Target, a carrier domain-containing protein from Bacteria: MATELTPTEKIIRDFLLEEILYDKQLADLGPQDLLLENELMDSISIMQTVAFCEQIFEISIPEEELLPDHFENIRAISQLVERQLADKRASQ
Starting binder, a nanobody (VHH): QVQLQESGGGLVQPGGSLRLSCAASGTDEILIGMGWYRQAPGKERELVASIYGEGYKRYAESVEGRFTISRDNVKNTLYLQMNSLKPEDTAMYYCRDKENDSWGQGTQVTVSS

Modelled complex:
């Protein structure tokens, strides 16, 4: 479970590898690989990832959720997305 | 399981066009993320185009302006329209379902005079 990516995590991984991190020569990216502490992402790439997630998953990520801990790795990003999906279902 | 079958490859002259198709079966749901990849002999497989959701599309720089990714959700089919083909586009082209890490068997595109 901890080493296998969920469908949401797979979507985020492919976006990161192919759109954000394409110039880093990474073959793959695990769900707990550090994105911020390894300097793979910065504030610009975080906002690009937020925009992608909002559009693709049809959610809104509040500004107060834009904390470093939520972008530490793919699993953290996916958990943020899943919380927003759950909130969306609850408000409908 | 999702199964992917590519078609539409072939031999074409430089400047020509081809339209690749990828039929998805084994699922009733629309796949959120799909892509086209290609691999030339002796090279690593590379991304050609991705489509996520209704219309989030991205292209490799080498094909931007010439290739168009699209899909038909009724037929559950992914397409790649390839215009202004060049010899360097010669490769085996693969369809991929990003949610399940599923790959098709590939369809050959050869651009040669």
């Amino acid at each position: 479970m901890a080493t296998e990516l969920t469908p949401t995590e797979k979507i985020i991984r492919d976006f990161l590898l192919e759109e954000i991190l394409y110039d880093k020569q990474l073959a793959d990216l695990g769900p707990q690989d550090l994105l911020l502490e390894n300097e793979l992402m910065d504030s610009i790439s975080i906002m690009q990832t937020v925009a992608f997630c909002e559009q693709i998953f049809e959610i809104s990520i509040p500004e107060e959720e834009l904390l470093p801990d939520h972008f530490e790795n793919i699993r953290a990003i996916s958990q943020l997305v899943e919380r927003q999906l759950a909130d969306k279902r609850a408000s409908q | 399981q999702v199964q992917l079958q590519e078609s539409g490859g072939g031999l074409v002259q430089p400047g020509g066009s081809l339209r690749l198709s990828c039929a998805a079966s084994g699922t009733d749901e629309i796949l959120i993320g799909m892509g086209w990849y290609r691999q030339a002999p002796g090279k690593e497989r590379e991304l050609v185009a991705s489509i996520y959701g209704e219309g989030y599309k991205r292209y490799a720089e080498s094909v931007e302006g010439r290739f168009t990714i699209s899909r038909d959700n009724v037929k559950n089919t992914l397409y790649l329209q390839m215009n202004s083909l060049k010899p360097e586009d010669t490769a085996m082209y693969y369809c991929r379902d990003k949610e399940n890490d599923s790959w098709g068997q590939g369809t050959q595109v050869t651009v040669s005079s």

Carrier domains typically hold reaction intermediates on a flexible arm while partner enzymes act on them. The structures described here are modelled, and the binding outcomes are likewise estimated by computation from the predicted interfaces; none has been measured. Residues are numbered sequentially along each chain, so the nanobody numbers do not follow an antibody scheme.

The modelled site lies on target helices and combines two surfaces. One is greasy, formed by Ile11, Phe15, Phe52, Ile56 and Phe57. The other is acidic, formed by Asp14, Glu18 and Glu19, with the basic residues Lys10 and Arg13 close by. In the starting binder, Tyr52 and Tyr56 of CDR2 lie against the greasy surface, while Arg58 pairs with Glu19. Ser50 and the framework residue Tyr37 hydrogen-bond to Glu18. In CDR3, Arg96 and Lys98 form salt bridges with Asp14 and Glu18, Glu99 sits against Pro7 and Ile11, and Asp101 pairs with Lys10 and Arg13. Each mutant below is compared with the parent, the best binder so far.

## Mutant 1: Y56Q

The Y56Q mutant is predicted to lose affinity for the target. In the parent, Tyr56 of CDR2 covers target residues Phe52, Gln55 and Ile56; Gln56 keeps only Gln55. Binder Arg58 picks up Phe52, but Lys98 no longer packs against Asp14. A likely reason is that a polar, non-aromatic side chain suits the greasy surface less well. The parent is unchanged.

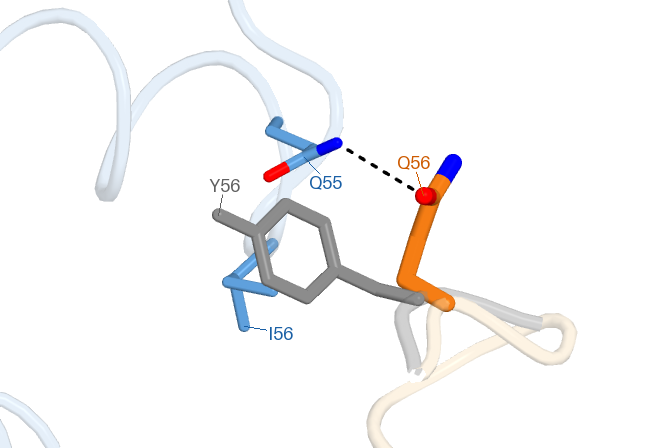
Y56Q beside target residues Gln55 and Ile56, with the old side chain in gray, the new one in orange and the target's residues in blue; the old binder is laid onto the new pose. Dashes in these pictures mark polar contacts in a single prediction; the text follows the consensus of the predictions, so the two can differ.

## Mutant 2: S50G

S50G yields a binder that, compared with the parent, is predicted to grip the target less firmly. Ser50, in CDR2, hydrogen-bonds to target Glu18, whereas Gly50 has no side chain to do so and makes no lasting contact. Tyr52 gains a hydrogen bond to the backbone of Phe15, and Tyr56 now rests on Phe15. These gains apparently do not repay the lost polar contact. The parent stays.

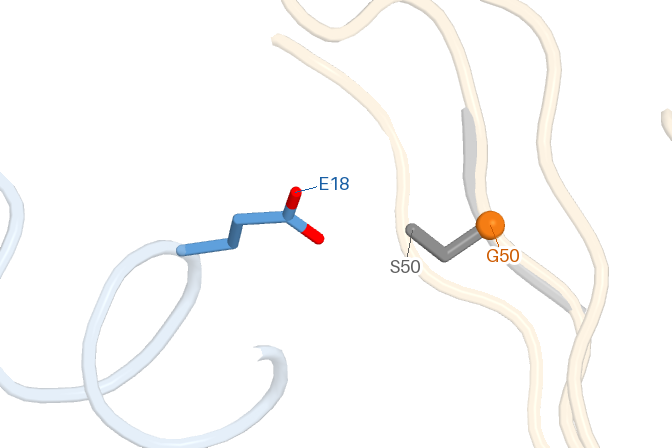
S50G beside target residue Glu18.

## Mutant 3: E54P, R58K, K98Y, N100S

For the mutant combining E54P, R58K, K98Y and N100S, the predicted strength of binding shrinks sharply. Before the change, CDR2 Arg58 pairs with target Glu19 and CDR3 Lys98 pairs with Asp14 and Glu18. Glu54 has no steady contact, and Asn100 only grazes Lys10. The mutant's own placement is too uncertain to read new contacts from. Losing the positive charge of Lys98 beside two acids may contribute, but the four replacements cannot be separated here. The parent is kept.

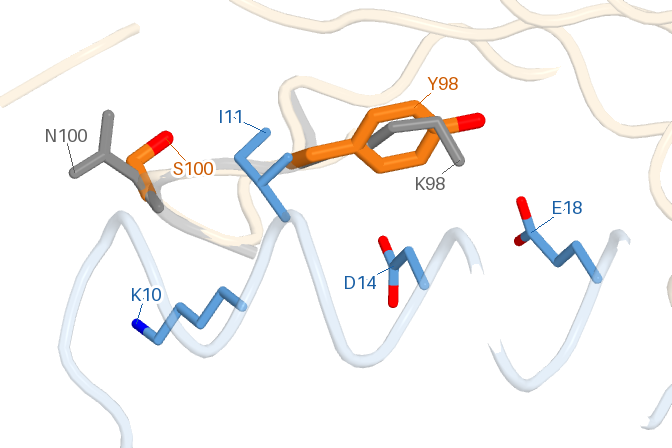
K98Y and N100S near target residues Lys10, Ile11, Asp14 and Glu18, with the mutant laid onto the earlier pose.

## Mutant 4: Y56E, R58K, R96Y, E99Y

Y56E, R58K, R96Y and E99Y together in the binder: by prediction, likely a much poorer binder than the parent. Tyr56 and Arg58 belong to CDR2, where they meet the greasy surface and Glu19. Arg96 and Glu99 belong to CDR3, where they meet the acids Asp14 and Glu18, and Pro7 with Ile11, respectively. No dependable model of the new interface emerges. Y56E and R96Y both make the binder less positive opposite an acidic surface, a plausible handicap, though no single replacement can be blamed. The parent does not change.

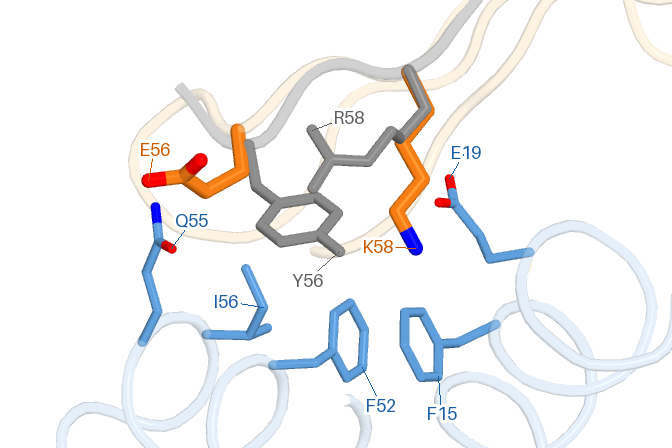
Y56E and R58K near target residues Phe15, Glu19, Phe52, Gln55 and Ile56, with the mutant laid onto the earlier pose.

## Mutant 5: Y56R

Flag on Y56R: a predicted gain in affinity. Arg56 keeps the CDR2 contacts that Tyr56 makes with target Phe52, Gln55 and Ile56, and adds a salt bridge with Glu19. The likely benefit is a positive charge facing an acid without loss of the greasy contacts. Arg58 still lies against Glu19, though its own salt bridge is no longer seen. This mutant becomes the parent, so Arg56 is carried forward.

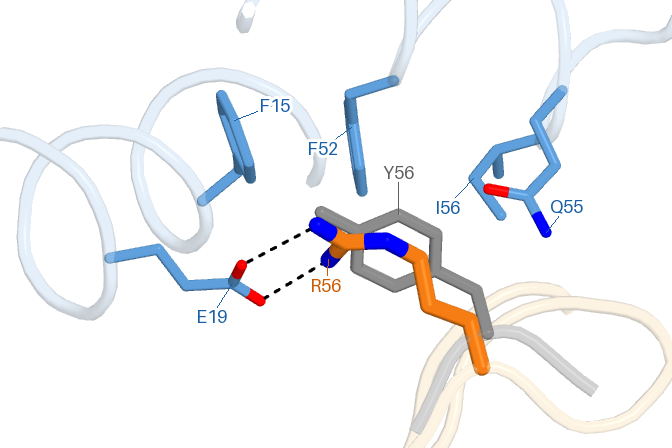
Y56R beside target residues Phe15, Glu19, Phe52, Gln55 and Ile56.

## Mutant 6: Y52P

The expectation from the model is that Y52P weakens binding greatly. Tyr52, in CDR2, sits against target residues Ile11, Phe52 and Ile56 in the parent. With Pro52, the complex cannot be placed with confidence, so its contacts are unknown. Proline is smaller and has no aromatic ring, and probably fills this greasy area poorly. Tyr52 stays in the parent.

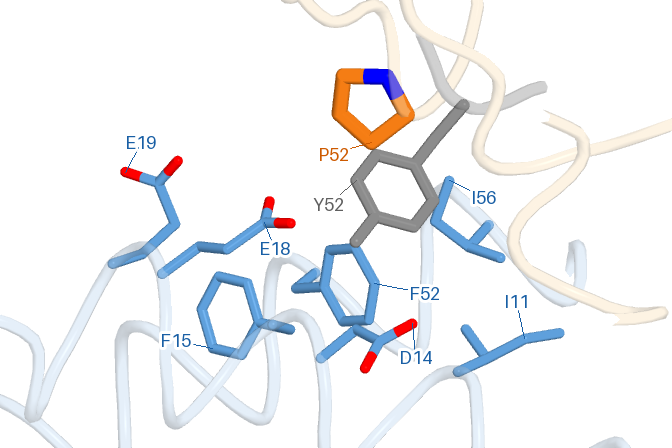
Y52P near target residues Ile11, Asp14, Phe15, Glu18, Glu19, Phe52 and Ile56.

## Mutant 7: R58K

The R58K mutant is predicted to keep roughly the affinity of the parent. Arg58 of CDR2 rests against target Glu19, and Lys58 does the same. Both side chains are long and positively charged, which probably explains why the exchange costs little. With no clear gain, the parent retains Arg58.

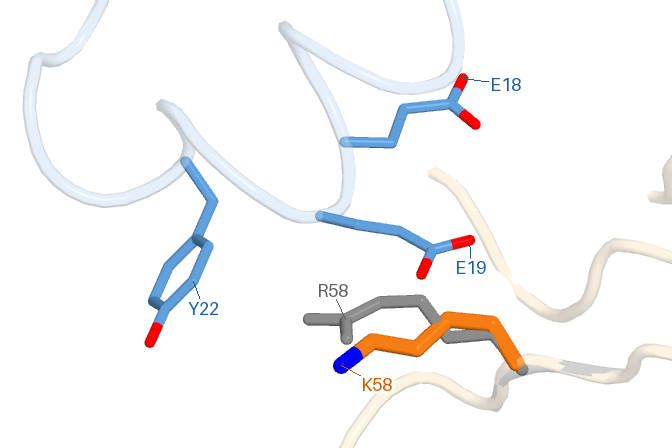
R58K beside target residues Glu18, Glu19 and Tyr22.

## Mutant 8: R56T

R56T yields a binder that, compared with the parent, is predicted to grip the target far less firmly. Arg56 in CDR2 pairs with target Glu19 and covers Phe52, Gln55 and Ile56. Thr56 still reaches Gln55 and Ile56, but loses both Glu19 and Phe52. Threonine is short and uncharged, so it probably cannot replace either the charge or the reach of arginine. The parent keeps Arg56.

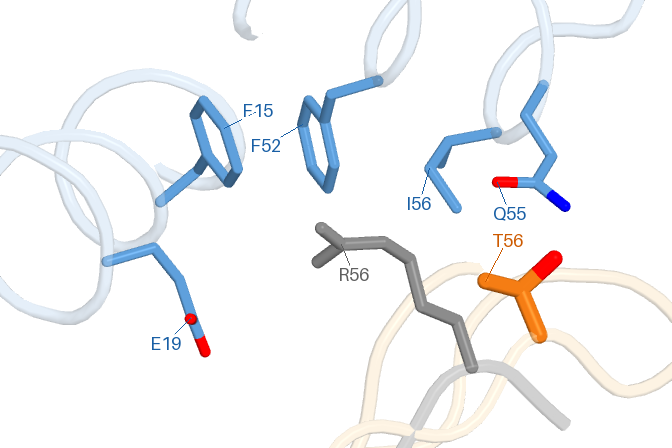
R56T beside target residues Phe15, Glu19, Phe52, Gln55 and Ile56.

## Mutant 9: K98Y

For the K98Y mutant, the predicted strength of binding shrinks sharply. Lys98, in CDR3, forms salt bridges with target Asp14 and Glu18 in the parent. Tyr98 leaves the model without a trustworthy pose. Tyrosine is neutral, so the likeliest cost is the loss of a positive charge between two acids. Here the replacement is tested alone, and it is enough for a large predicted loss. The parent is unchanged.

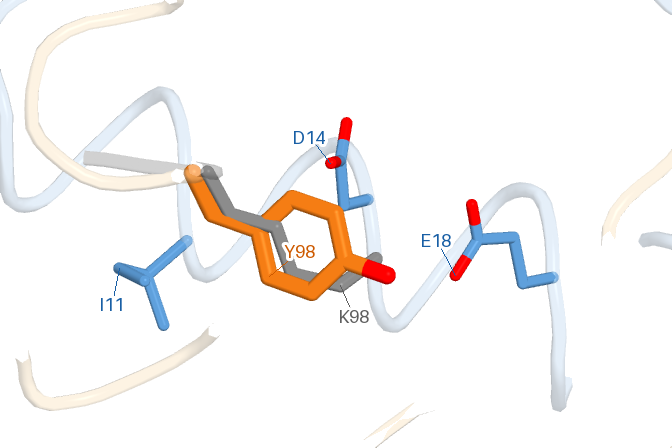
K98Y near target residues Ile11, Asp14 and Glu18, with the mutant laid onto the earlier pose.

## Mutant 10: G33E

G33E in the binder: by prediction, likely a much poorer binder than the parent. Gly33, in CDR1, makes only slight contact with target Ile11. The position of Glu33 on the target is not reliably modelled. A larger side chain probably has little room here, and a negative charge is poorly suited to a neighbor like isoleucine. Gly33 remains in the parent.

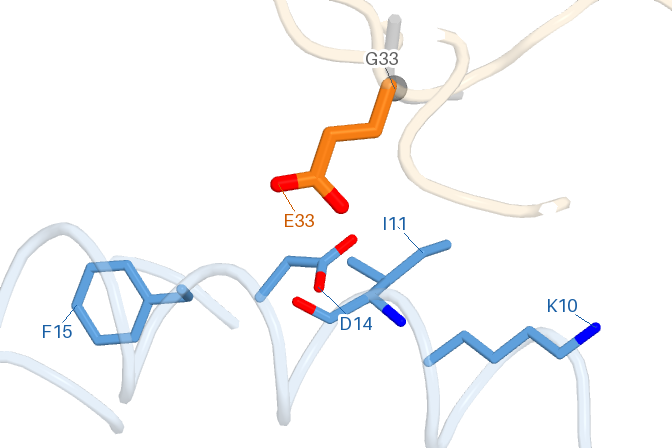
G33E near target residues Lys10, Ile11, Asp14 and Phe15.

## Mutant 11: G33I, R58Y, R96K, D101N

Flag on G33I, R58Y, R96K and D101N together: a large predicted loss of affinity. In the parent, CDR1 Gly33 lies near target Ile11, CDR2 Arg58 rests on Glu19, and CDR3 Arg96 pairs with Asp14 and Glu18. Asp101, also in CDR3, packs against Lys10 and pairs with Arg13. The mutant complex is not resolved clearly enough to compare. D101N removes a negative charge facing basic residues, which may hurt, but the shares of the four replacements remain unknown. The parent stands.

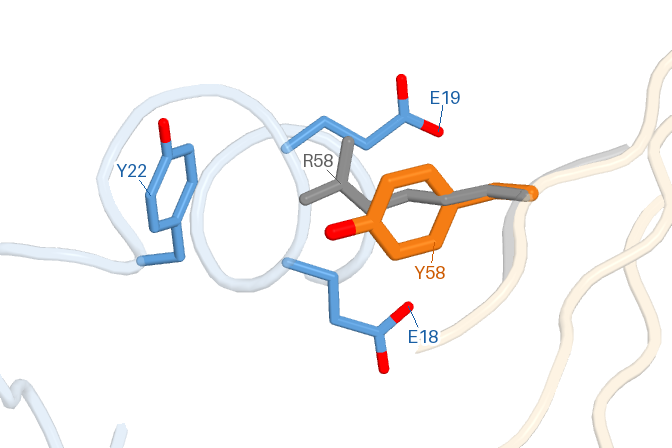
R58Y near target residues Glu18, Glu19 and Tyr22, with the mutant laid onto the earlier pose.

## Mutant 12: I32M

The expectation from the model is that I32M leaves binding about unchanged. Ile32 of CDR1 touches target Ile11; Met32 touches Ile11, Ile56 and Phe57, and binder Glu99 gains Pro7. Both side chains are greasy, which suits the surface, yet the wider contact brings no clear predicted benefit. The parent keeps Ile32.

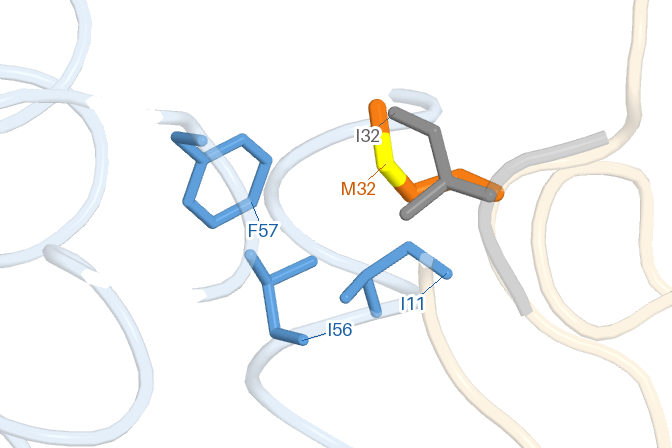
I32M beside target residues Ile11, Ile56 and Phe57.

## Mutant 13: G33Y, Y52S, E54D, R96Y

The mutant carrying G33Y, Y52S, E54D and R96Y is predicted to lose much of its affinity for the target. Gly33 in CDR1 and Glu54 in CDR2 contribute little direct contact in the parent. Tyr52 covers target Ile11, Phe52 and Ile56, and Arg96 of CDR3 pairs with Asp14 and Glu18. No firm pose is available for the mutant. Y52S trades a large aromatic side chain for a small polar one, a plausible part of the loss, but the group cannot be untangled. The parent remains.

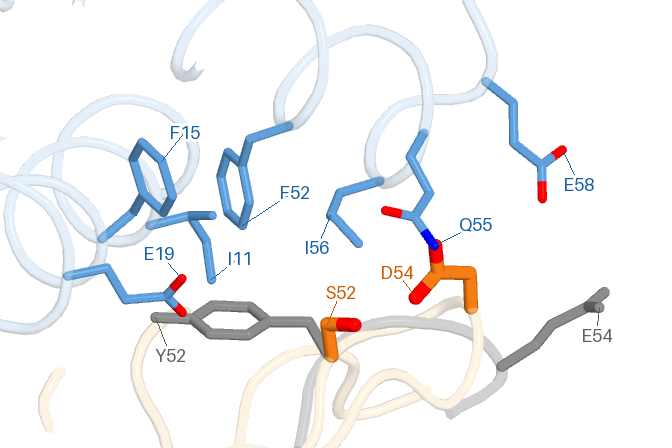
Y52S and E54D near target residues Ile11, Phe15, Glu19, Phe52, Gln55, Ile56 and Glu58, with the mutant laid onto the earlier pose.

## Mutant 14: E54Y

E54Y yields a binder that, compared with the parent, is predicted to grip the target far less firmly. Glu54, in CDR2, has no steady target contact to lose, and Tyr54 has no reliable pose to inspect. The contacts therefore do not explain the result. Glu54 stays in the parent.

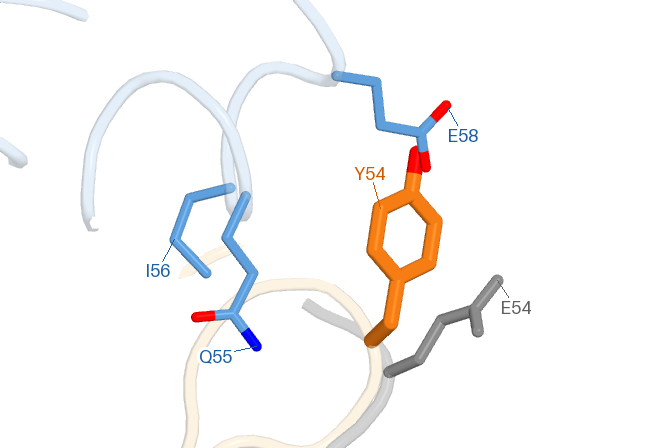
E54Y near target residues Gln55, Ile56 and Glu58, with the mutant laid onto the earlier pose.

## Mutant 15: Y52W, R58K, K98Y, N100T

For the mutant combining Y52W, R58K, K98Y and N100T, the predicted strength of binding shrinks sharply. The CDR2 residues Tyr52 and Arg58 meet the greasy surface and Glu19 of the target. In CDR3, Lys98 pairs with Asp14 and Glu18, while Asn100 grazes Lys10. The new arrangement is too uncertain to interpret. K98Y alone already gives a large predicted loss, so the removed charge probably matters here too; the other shares stay open. The parent holds.

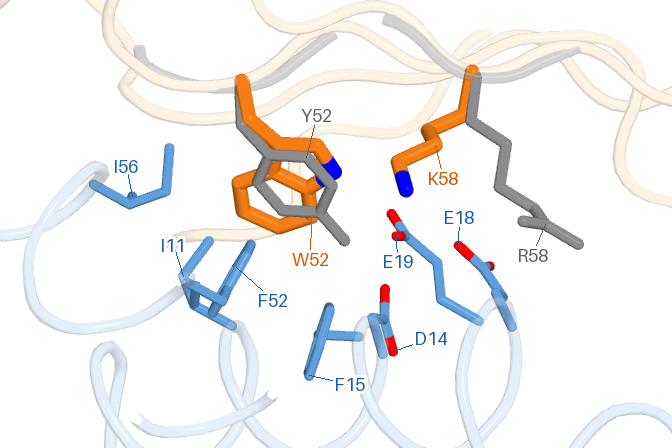
Y52W and R58K near target residues Ile11, Asp14, Phe15, Glu18, Glu19, Phe52 and Ile56, with the mutant laid onto the earlier pose.

## Mutant 16: Y52W

Y52W in the binder: by prediction, likely a much poorer binder than the parent. Yet Trp52 in CDR2 touches the same target residues as Tyr52, namely Ile11, Phe52 and Ile56. The listed contacts do not account for the loss; tryptophan's larger size may fit less well. Tyr52 is retained.

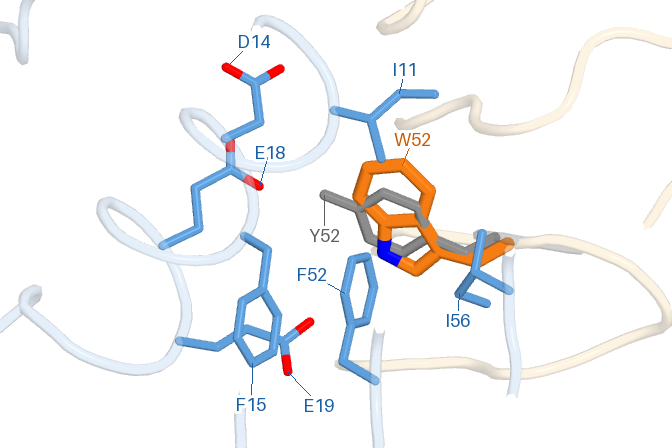
Y52W beside target residues Ile11, Asp14, Phe15, Glu18, Glu19, Phe52 and Ile56.

## Mutant 17: I32L, M34L, G55D, R58K

Flag on I32L, M34L, G55D and R58K together: a predicted gain in affinity. In CDR1, Ile32 touches target Ile11, while Leu32 rests on Phe57 instead; residue 34 has no steady contact before or after. In CDR2, Asp55 comes only marginally near Gln55, and Lys58 keeps Arg58's place against Glu19. Elsewhere, Tyr52 gains a hydrogen bond to the backbone of Phe15, and Glu99 gains Pro7. These added contacts may help, but the gain belongs to the set, not to any one replacement. All four are carried into the new parent.

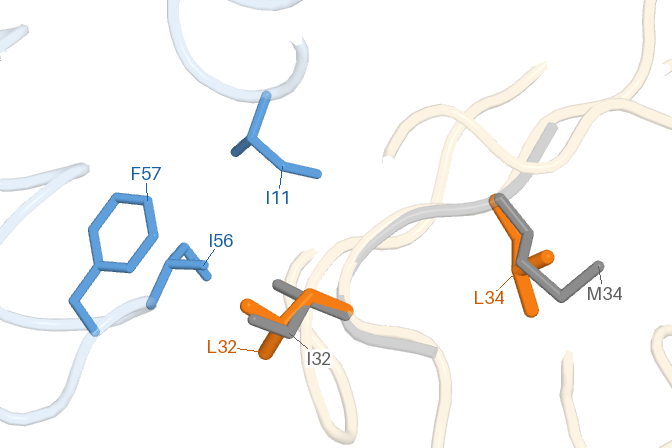
I32L and M34L near target residues Ile11, Ile56 and Phe57.

## Final design

The last parent is the best design overall, with a large predicted improvement over the starting binder. It carries I32L, M34L, G55D, Y56R and R58K, and its modelled interface is held with moderate confidence.

Final binder: QVQLQESGGGLVQPGGSLRLSCAASGTDEILLGLGWYRQAPGKERELVASIYGEDRKKYAESVEGRFTISRDNVKNTLYLQMNSLKPEDTAMYYCRDKENDSWGQGTQVTVSS

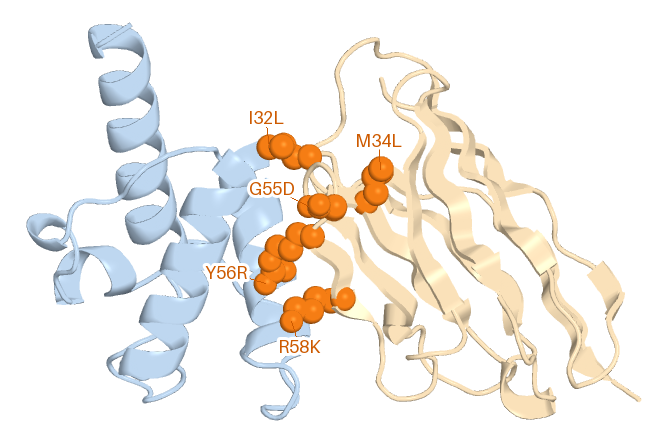
The whole final complex, with the target in pale blue, the binder in pale orange and the side chains that differ from the start as orange spheres.

## What this target wants from a binder

The predictions favor a binder that matches both the greasy and the acidic surfaces. At position 56, arginine serves both: it covers Phe52 and Ile56 and pairs with Glu19. Tyrosine is predicted to be weaker there, and glutamine and threonine fall short of the parents they replace. Position 98 favors lysine facing Asp14 and Glu18; neutral tyrosine is costly even alone. Position 58 accepts arginine or lysine against Glu19, at least once Arg56 is present.

Position 52 favors tyrosine. Proline and tryptophan each bring a large predicted loss, so an aromatic ring alone is not sufficient. Serine at position 50 is preferred to glycine, probably for its hydrogen bond to Glu18. Position 32 favors a greasy side chain: methionine matches isoleucine, and leucine appears in the best design, though its own effect is not isolated.

Glycine at position 33 is best left alone. Glutamate is costly there, and isoleucine and tyrosine appear only in groups that fail. Glu54 also seems best kept, for reasons the contacts do not show. Arg96, Glu99 and Asp101 make sensible contacts with the target, but they are changed only alongside other residues, so their individual importance remains open.